User: A patch of this protein sets a mixed chemical problem: tryptophan and leucine side chains that want nonpolar cover, beside a lysine, several acids and exposed backbone that want polar partners. How might a nanobody satisfy both? The target is a metalloendopeptidase from Araneoidea, the orb-weaving spiders and their relatives.
Target sequence: MALPSRVTSENEAAEKKGEDDEADEKNDAWEIRYEIDPILDFKRRHLENAMDEIEKYSRIQFLPRTTQRCYLNITKDDGCYFNSGDNCFQIISLGVGCRDFGTILHELLHVFGFEHEHNRPDRDEHLVIHWENIEEEHKIQFEKLETSKYLWNDFPIDYESIMIYDSYSFSKNDLMTIERKNGGELVRNNKLSEIDKEKLRKL
Starting nanobody: QVQLQESGGGLVQPGGSLRLSCAASGSISKILTMGWYRQAPGKQRELVAAISIVGSTNYADSVKGRFTISRDNAKNTVYLQMNSLKPEDTAVYYCTARVIVNWQDYWGQGTQVTVSS

Expert: In the starting model, all three CDRs share the work. Binder Lys30 lies against the target's Trp30, Val54 covers Trp152 and Leu203, Ser52 hydrogen-bonds to the backbone of Leu151, and Asp105 forms a salt bridge with Lys149. Nobody has measured binding here: the poses and the effects of mutations all come from a structure prediction model. Each candidate is compared with the running best, which changes only when a candidate is predicted to do better.

User: Start with Val54Asp in CDR2. Val54 touches the target's Trp152, Lys202 and Leu203. How does binding shift, if at all?

Expert: It shifts sharply downward in the prediction, so the start remains the running best. The model finds no reliable placement for Asp54, so its contacts can't be read. A likely reason is that a charged side chain suits Trp152 and Leu203 poorly, and nearby Lys202 doesn't appear to make up for it.

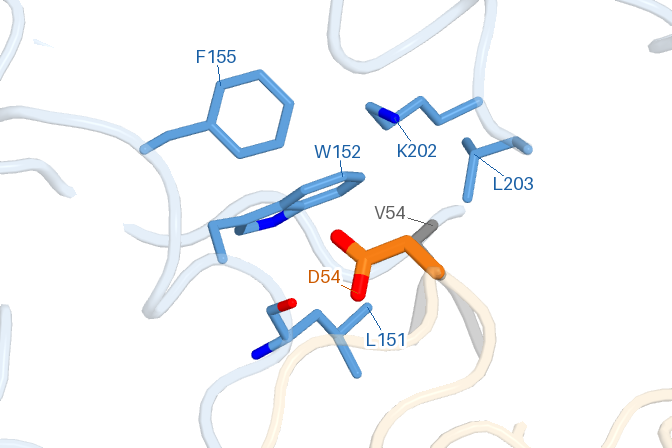
Close-up of Val54Asp laid onto the earlier pose, with the old side chain gray, the new one orange and target residues including Trp152, Lys202 and Leu203 blue. Here and below, any dashes link polar atoms that lie close in one sampled model; only those that persist from model to model count as bonds in the text.

User: Now Thr57Ile/Asn58Glu/Arg98Asp/Trp103Phe. Thr57 has no steady contact, Asn58 packs against Thr147, and Arg98 lies along Lys149. Trp103 reaches Phe82, Ser84, Gly113 and Glu115. What's the effect on binding to the target?

Expert: Negative, and by a large predicted margin; the running best stays. No trustworthy pose emerges, so the four mutations can't be separated. Asp98 might look attractive opposite Lys149, but any such charge pairing evidently doesn't rescue the group.

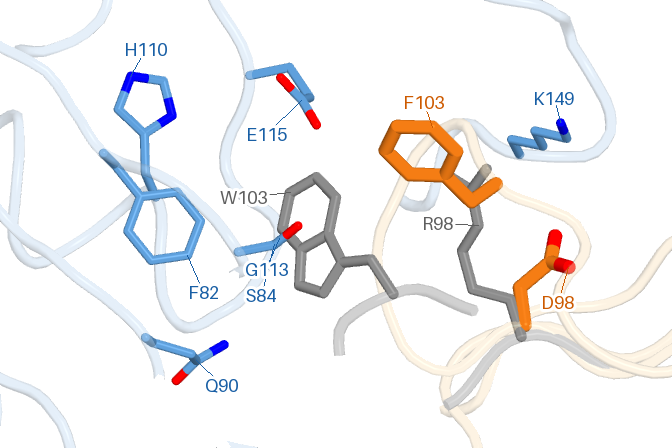
Close-up of Trp103Phe and Arg98Asp laid onto the earlier pose, near the target's Phe82, Glu115 and Lys149.

User: Take Ser56Thr, also in CDR2. Ser56 only grazes Leu151, Asn153 and Asp154. Is predicted binding increased, decreased or unchanged?

Expert: Decreased, according to the model, so the mutation isn't kept. Thr56 makes the same light contacts, but the pose moves: Thr33 loses Lys149, Ile100 trades Phe112 for Ser84, and Trp103 loses Glu115. The added bulk of threonine may be what disturbs the fit.

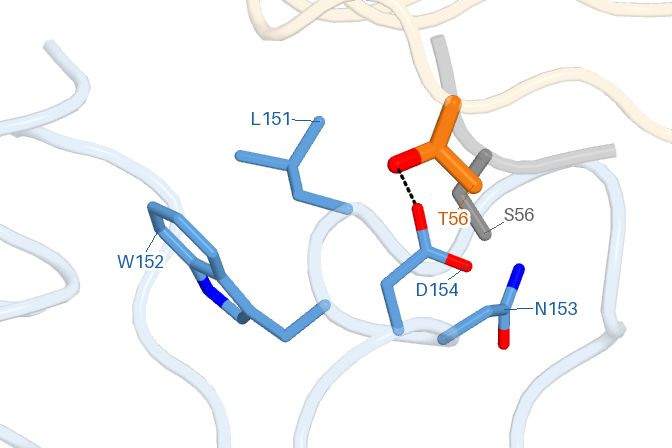
Close-up of Ser56Thr beside the target's Leu151, Asn153 and Asp154.

User: Next, Ile100Leu/Val101Phe in CDR3. Ile100 packs against Trp30, Val111 and Phe112, and its backbone hydrogen-bonds to Gln90. Val101 sits on Cys88. What is the impact on binding strength?

Expert: Predicted binding strength is essentially unaffected, and the running best stays. Leu100 keeps only Trp30, while Phe101 spreads over Asn11, Glu12, Ala13, Ala14 and Cys88. The pose also shifts, and Trp103 loses Glu115. Perhaps the larger aromatic surface at 101 offsets what is lost elsewhere.

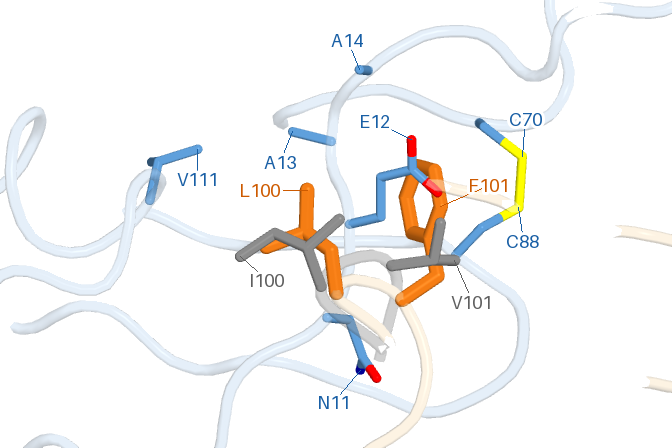
Close-up of Val101Phe and Ile100Leu near the target's Asn11, Ala13, Cys88 and Val111.

User: What about Ser56His/Thr57Tyr? Ser56 makes those light contacts with Leu151, Asn153 and Asp154, and Thr57 makes none that persist. Does binding shift?

Expert: It shifts strongly downward in the prediction, and the running best is unchanged. The model gives no dependable pose. Two much larger side chains may be hard to fit here, though the pair doesn't show which one matters more.

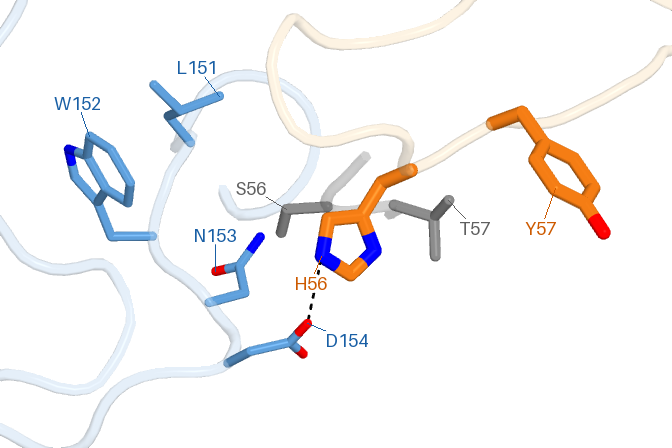
Close-up of Ser56His and Thr57Tyr beside the target's Leu151, Trp152, Asn153 and Asp154.

User: Then Asn58Asp alone. Asn58 packs against Thr147. The effect?

Expert: Neutral, as far as the model can tell, so Asn58 stays. Asp58 still packs against Thr147 and adds a hydrogen bond to it, but the pose shifts and Ile100 loses Phe112. The polar gain and the nonpolar loss may cancel.

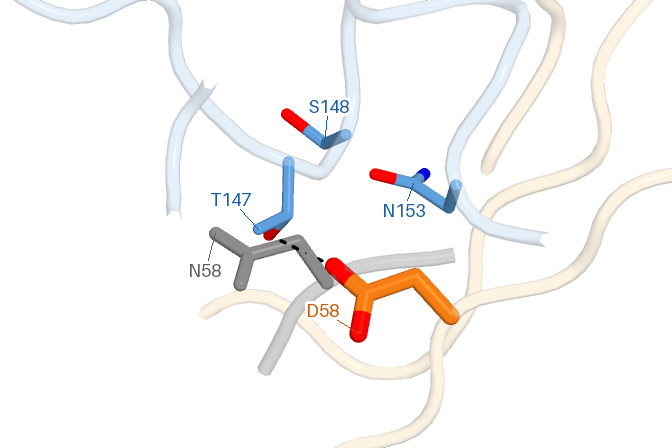
Close-up of Asn58Asp near the target's Thr147, Ser148 and Asn153.

User: Consider Ser29Gly/Thr33Ile/Val101Phe/Trp103Arg. Ser29 has no steady contact, Thr33 packs on Lys149 and Val101 on Cys88. Trp103 covers Phe82, Ser84, Gly113 and Glu115. Classify the effect: increased, decreased or unchanged?

Expert: Increased, in the prediction, and all four mutations enter the running best. Gly29 still touches nothing steadily. Ile33 packs on Lys149 and Leu151, Phe101 on Tyr71 and Gln90, and Arg103 on Ser84 while forming a salt bridge with Glu115. That opposite-charge pairing may help, but the group doesn't isolate its share.

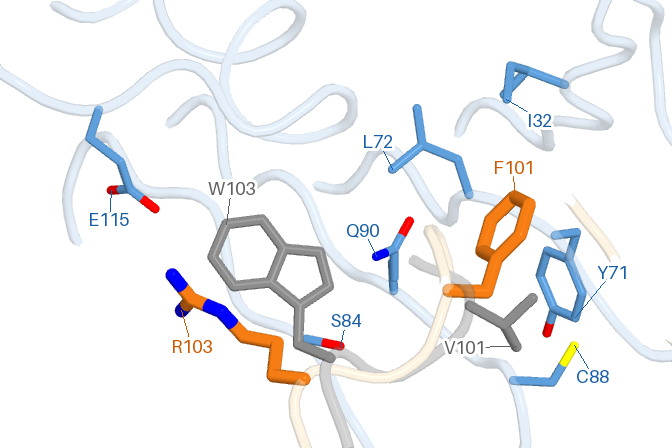
Close-up of Val101Phe and Trp103Arg near the target's Tyr71, Ser84, Gln90 and Glu115.

User: From there, Lys30Val/Phe101Leu. Lys30 packs against the target's Trp30, and Phe101 against Tyr71 and Gln90. What is the impact on binding strength?

Expert: Binding strength is predicted to decrease, so neither mutation is retained. Val30 still covers Trp30, while Leu101 touches Cys88 and Gln90 but no longer Tyr71. Losing the aromatic ring at 101 could contribute, though Lys30Val changes at the same time.

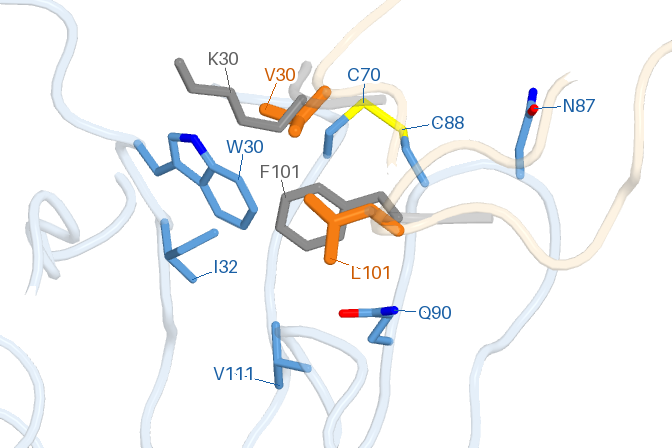
Close-up of Phe101Leu and Lys30Val near the target's Trp30, Cys88 and Gln90.

User: Try Ile100Val/Gln104Lys. Ile100 packs on Trp30, Val111 and Phe112, with its backbone hydrogen-bonded to Gln90; Gln104 just grazes Asp86. How does binding shift?

Expert: It shifts upward in the prediction, and both mutations join the running best. Val100 keeps Trp30 and the backbone hydrogen bond but gives up Val111 and Phe112; Lys104 has no steady contact. As the pose moves, Ile53 gains Leu151, Asn102 gains Asp86 and Arg103 gains Phe82. The smaller Val100 may permit that resettling, but the pair can't prove it.

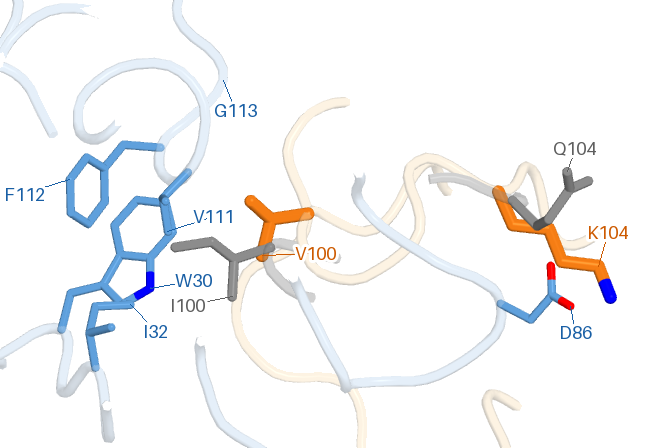
Close-up of Ile100Val and Gln104Lys near the target's Trp30, Asp86, Val111 and Phe112.

User: Now Leu32Ala/Ala50Gly/Phe101Leu/Asn102Ser. Leu32 packs on Gly113 and Leu151, Ala50 on Ser148. Phe101 packs on Cys88 and Gln90, with a backbone hydrogen bond to Gln90. Asn102 packs on Asp86 and Asn87, and its side chain hydrogen-bonds to Asp86's backbone. The effect?

Expert: Neutral, by the model's estimate; the running best stands. Ala32 keeps Leu151, Gly50 touches nothing steadily, Leu101 moves to Trp30, Ile32 and Val111, and Ser102 hydrogen-bonds through its backbone to Ser84. Ser56 also gains a hydrogen bond to Asp154's backbone, while Ile53 loses Leu151. These exchanges may balance, with no single mutation accountable.

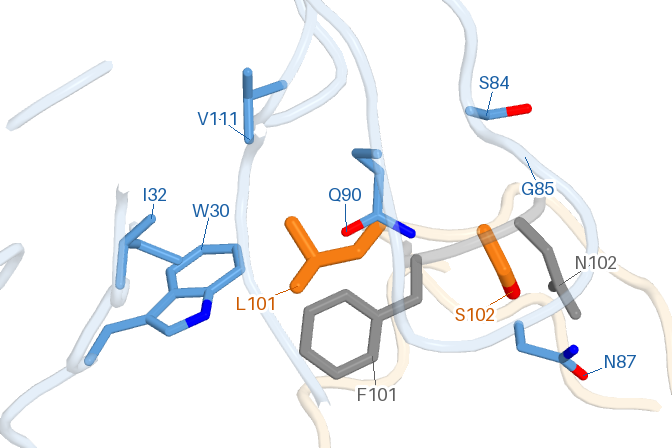
Close-up of Phe101Leu and Asn102Ser near the target's Trp30, Ile32, Ser84 and Val111.

User: And Lys30Pro/Ile53Val? Lys30 packs on Trp30, Ile53 on Leu151. Increased, decreased or unchanged?

Expert: Decreased, the model predicts, so the running best is kept. Pro30 still meets Trp30, but Val53 only skims Leu151 and Leu203. Phe101 gains Tyr71, yet Asn102 loses Asp86 and Arg103 loses Phe82. The smaller side chain at 53 may cover Leu151 less well, though the two mutations remain entangled.

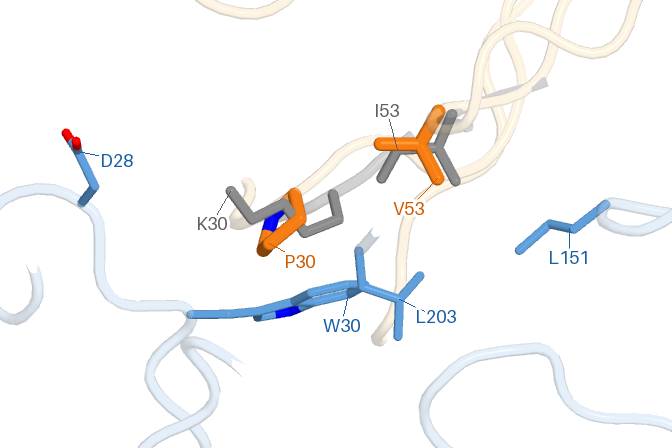
Close-up of Lys30Pro and Ile53Val near the target's Trp30, Leu151 and Leu203.

User: Next is Leu32Val/Ser56Arg/Val100Met/Phe101Leu. Leu32 packs on Gly113 and Leu151, Ser56 grazes Leu151, Asn153 and Asp154, and Val100 packs on Trp30. Phe101 packs on Cys88 and Gln90. The backbones of 100 and 101 both hydrogen-bond to Gln90. What is the impact on binding strength?

Expert: Binding strength is predicted to fall steeply, and none of the four is adopted. Without a credible pose, the contacts don't explain why. Bulky Arg56 and Met100 are possible culprits, but nothing here singles either out.

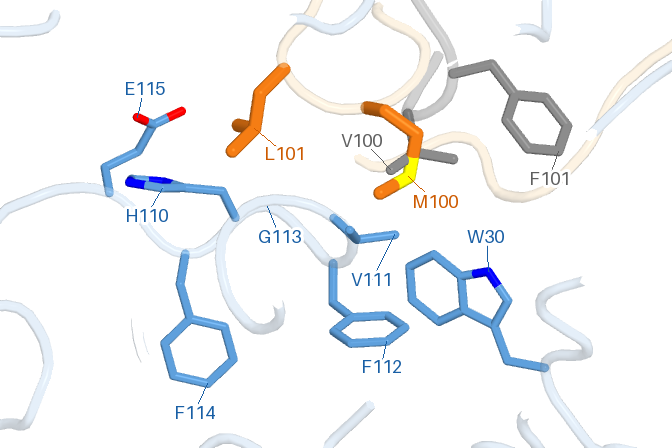
Close-up of Phe101Leu and Val100Met laid onto the earlier pose, near the target's Trp30, Val111 and Phe112.

User: Consider Ser52Leu/Ser56Gly/Asn102Tyr/Arg103Lys. Ser52 packs on Leu151 and its side chain hydrogen-bonds to that residue's backbone; Ser56 makes its light contacts with Leu151, Asn153 and Asp154. Asn102 packs on Asp86 and Asn87 and hydrogen-bonds to Asp86's backbone. Arg103 packs on Phe82, hydrogen-bonds to His110's backbone and pairs with Glu115. Does binding shift?

Expert: It shifts far downward in the prediction, leaving the running best in place. The interface isn't modelled with confidence. Leu52 can't replace serine's side-chain hydrogen bond, which may matter, but the other three mutations could also contribute.

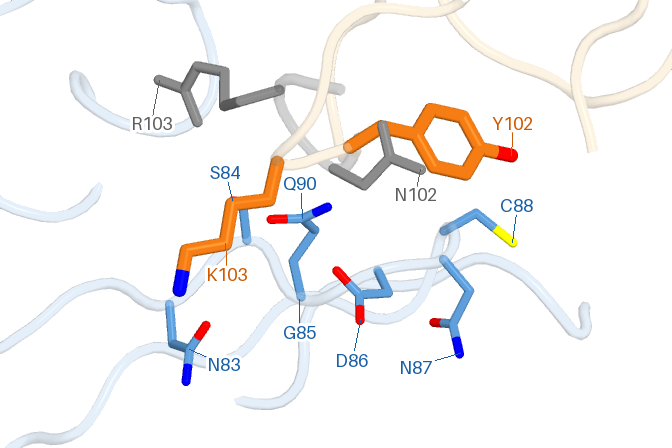
Close-up of Arg103Lys and Asn102Tyr near the target's Ser84, Asp86, Asn87 and Cys88.

User: Take Lys30Asn/Asn102Met. Lys30 packs on Trp30; Asn102 packs on Asp86 and Asn87 and hydrogen-bonds to Asp86's backbone. The effect?

Expert: Negative, in the model's view, so both original residues stay. Asn30 still touches Trp30. Met102 packs on Asp86 and Cys88 without the hydrogen bond, and Arg103 loses Phe82 and its bond to His110's backbone. Nonpolar methionine may be a poor substitute for asparagine here, though Lys30Asn could share the blame.

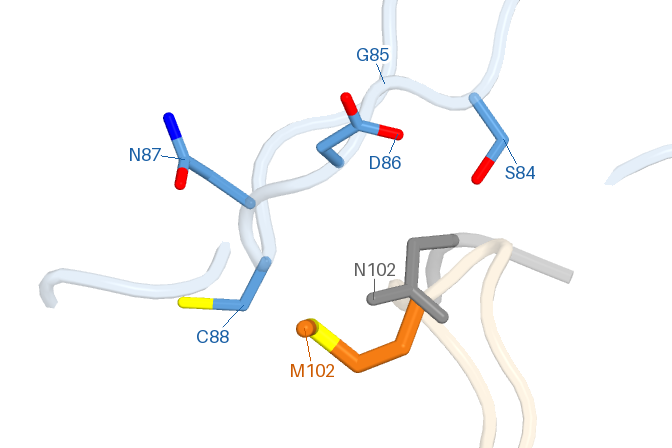
Close-up of Asn102Met near the target's Asp86, Asn87 and Cys88.

User: Finally for CDR2, Asn58Thr alone. Asn58 packs on Thr147 and Ser148. Increased, decreased or unchanged?

Expert: Increased, by prediction, and Thr58 enters the running best. It keeps both packing contacts and adds a side-chain hydrogen bond to Thr147's backbone, while Ile53 loses Leu151. That new bond is a plausible reason, and here the gain belongs to a single mutation.

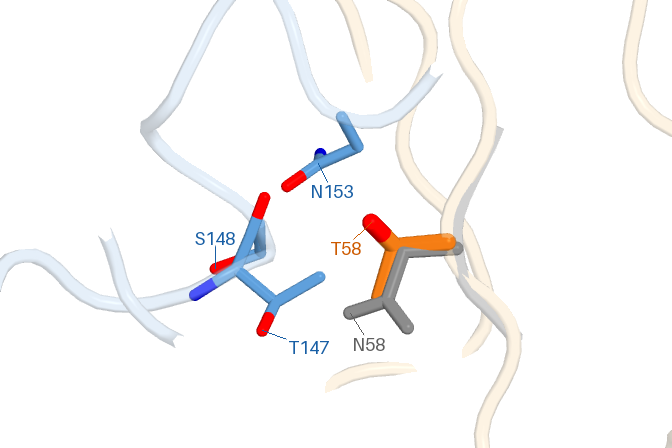
Close-up of Asn58Thr near the target's Thr147, Ser148 and Asn153.

User: Which design does that leave, and what does this target want from a binder?

Expert: The overall best carries Ser29Gly, Thr33Ile, Asn58Thr, Ile100Val, Val101Phe, Trp103Arg and Gln104Lys, and is predicted to bind far better than the start.
Final design: QVQLQESGGGLVQPGGSLRLSCAASGSIGKILIMGWYRQAPGKQRELVAAISIVGSTTYADSVKGRFTISRDNAKNTVYLQMNSLKPEDTAVYYCTARVVFNRKDYWGQGTQVTVSS

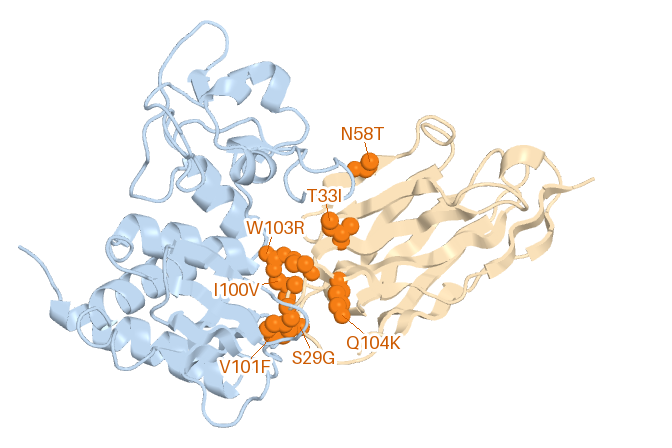
The whole final complex, with the target pale blue, the binder pale orange and the changed side chains as orange spheres.

The predictions favor a nonpolar residue at 54, over Trp152 and Leu203, and warn against an acid there. At 56 they favor small, polar serine: threonine alone does worse, and histidine, arginine and glycine appear only in failing groups. At 58, threonine beats asparagine, while aspartate merely matches it.

Other lessons are less certain because mutations came together. Ser52 and Asn102 offer side-chain hydrogen bonds to target backbone; leucine at 52, and methionine or tyrosine at 102, appear only in losing groups, though serine at 102 sits in a neutral one. Ile33, Phe101 and Arg103 arrive in one improved group, and Val100 in another. Arg103 finally packs on Phe82 and bonds to His110's backbone, so its value need not rest on Glu115 alone. Lys30 is best left in place: valine, proline and asparagine all still touch Trp30, yet each belongs to a losing pair. Asp105, never varied, keeps its salt bridge with Lys149.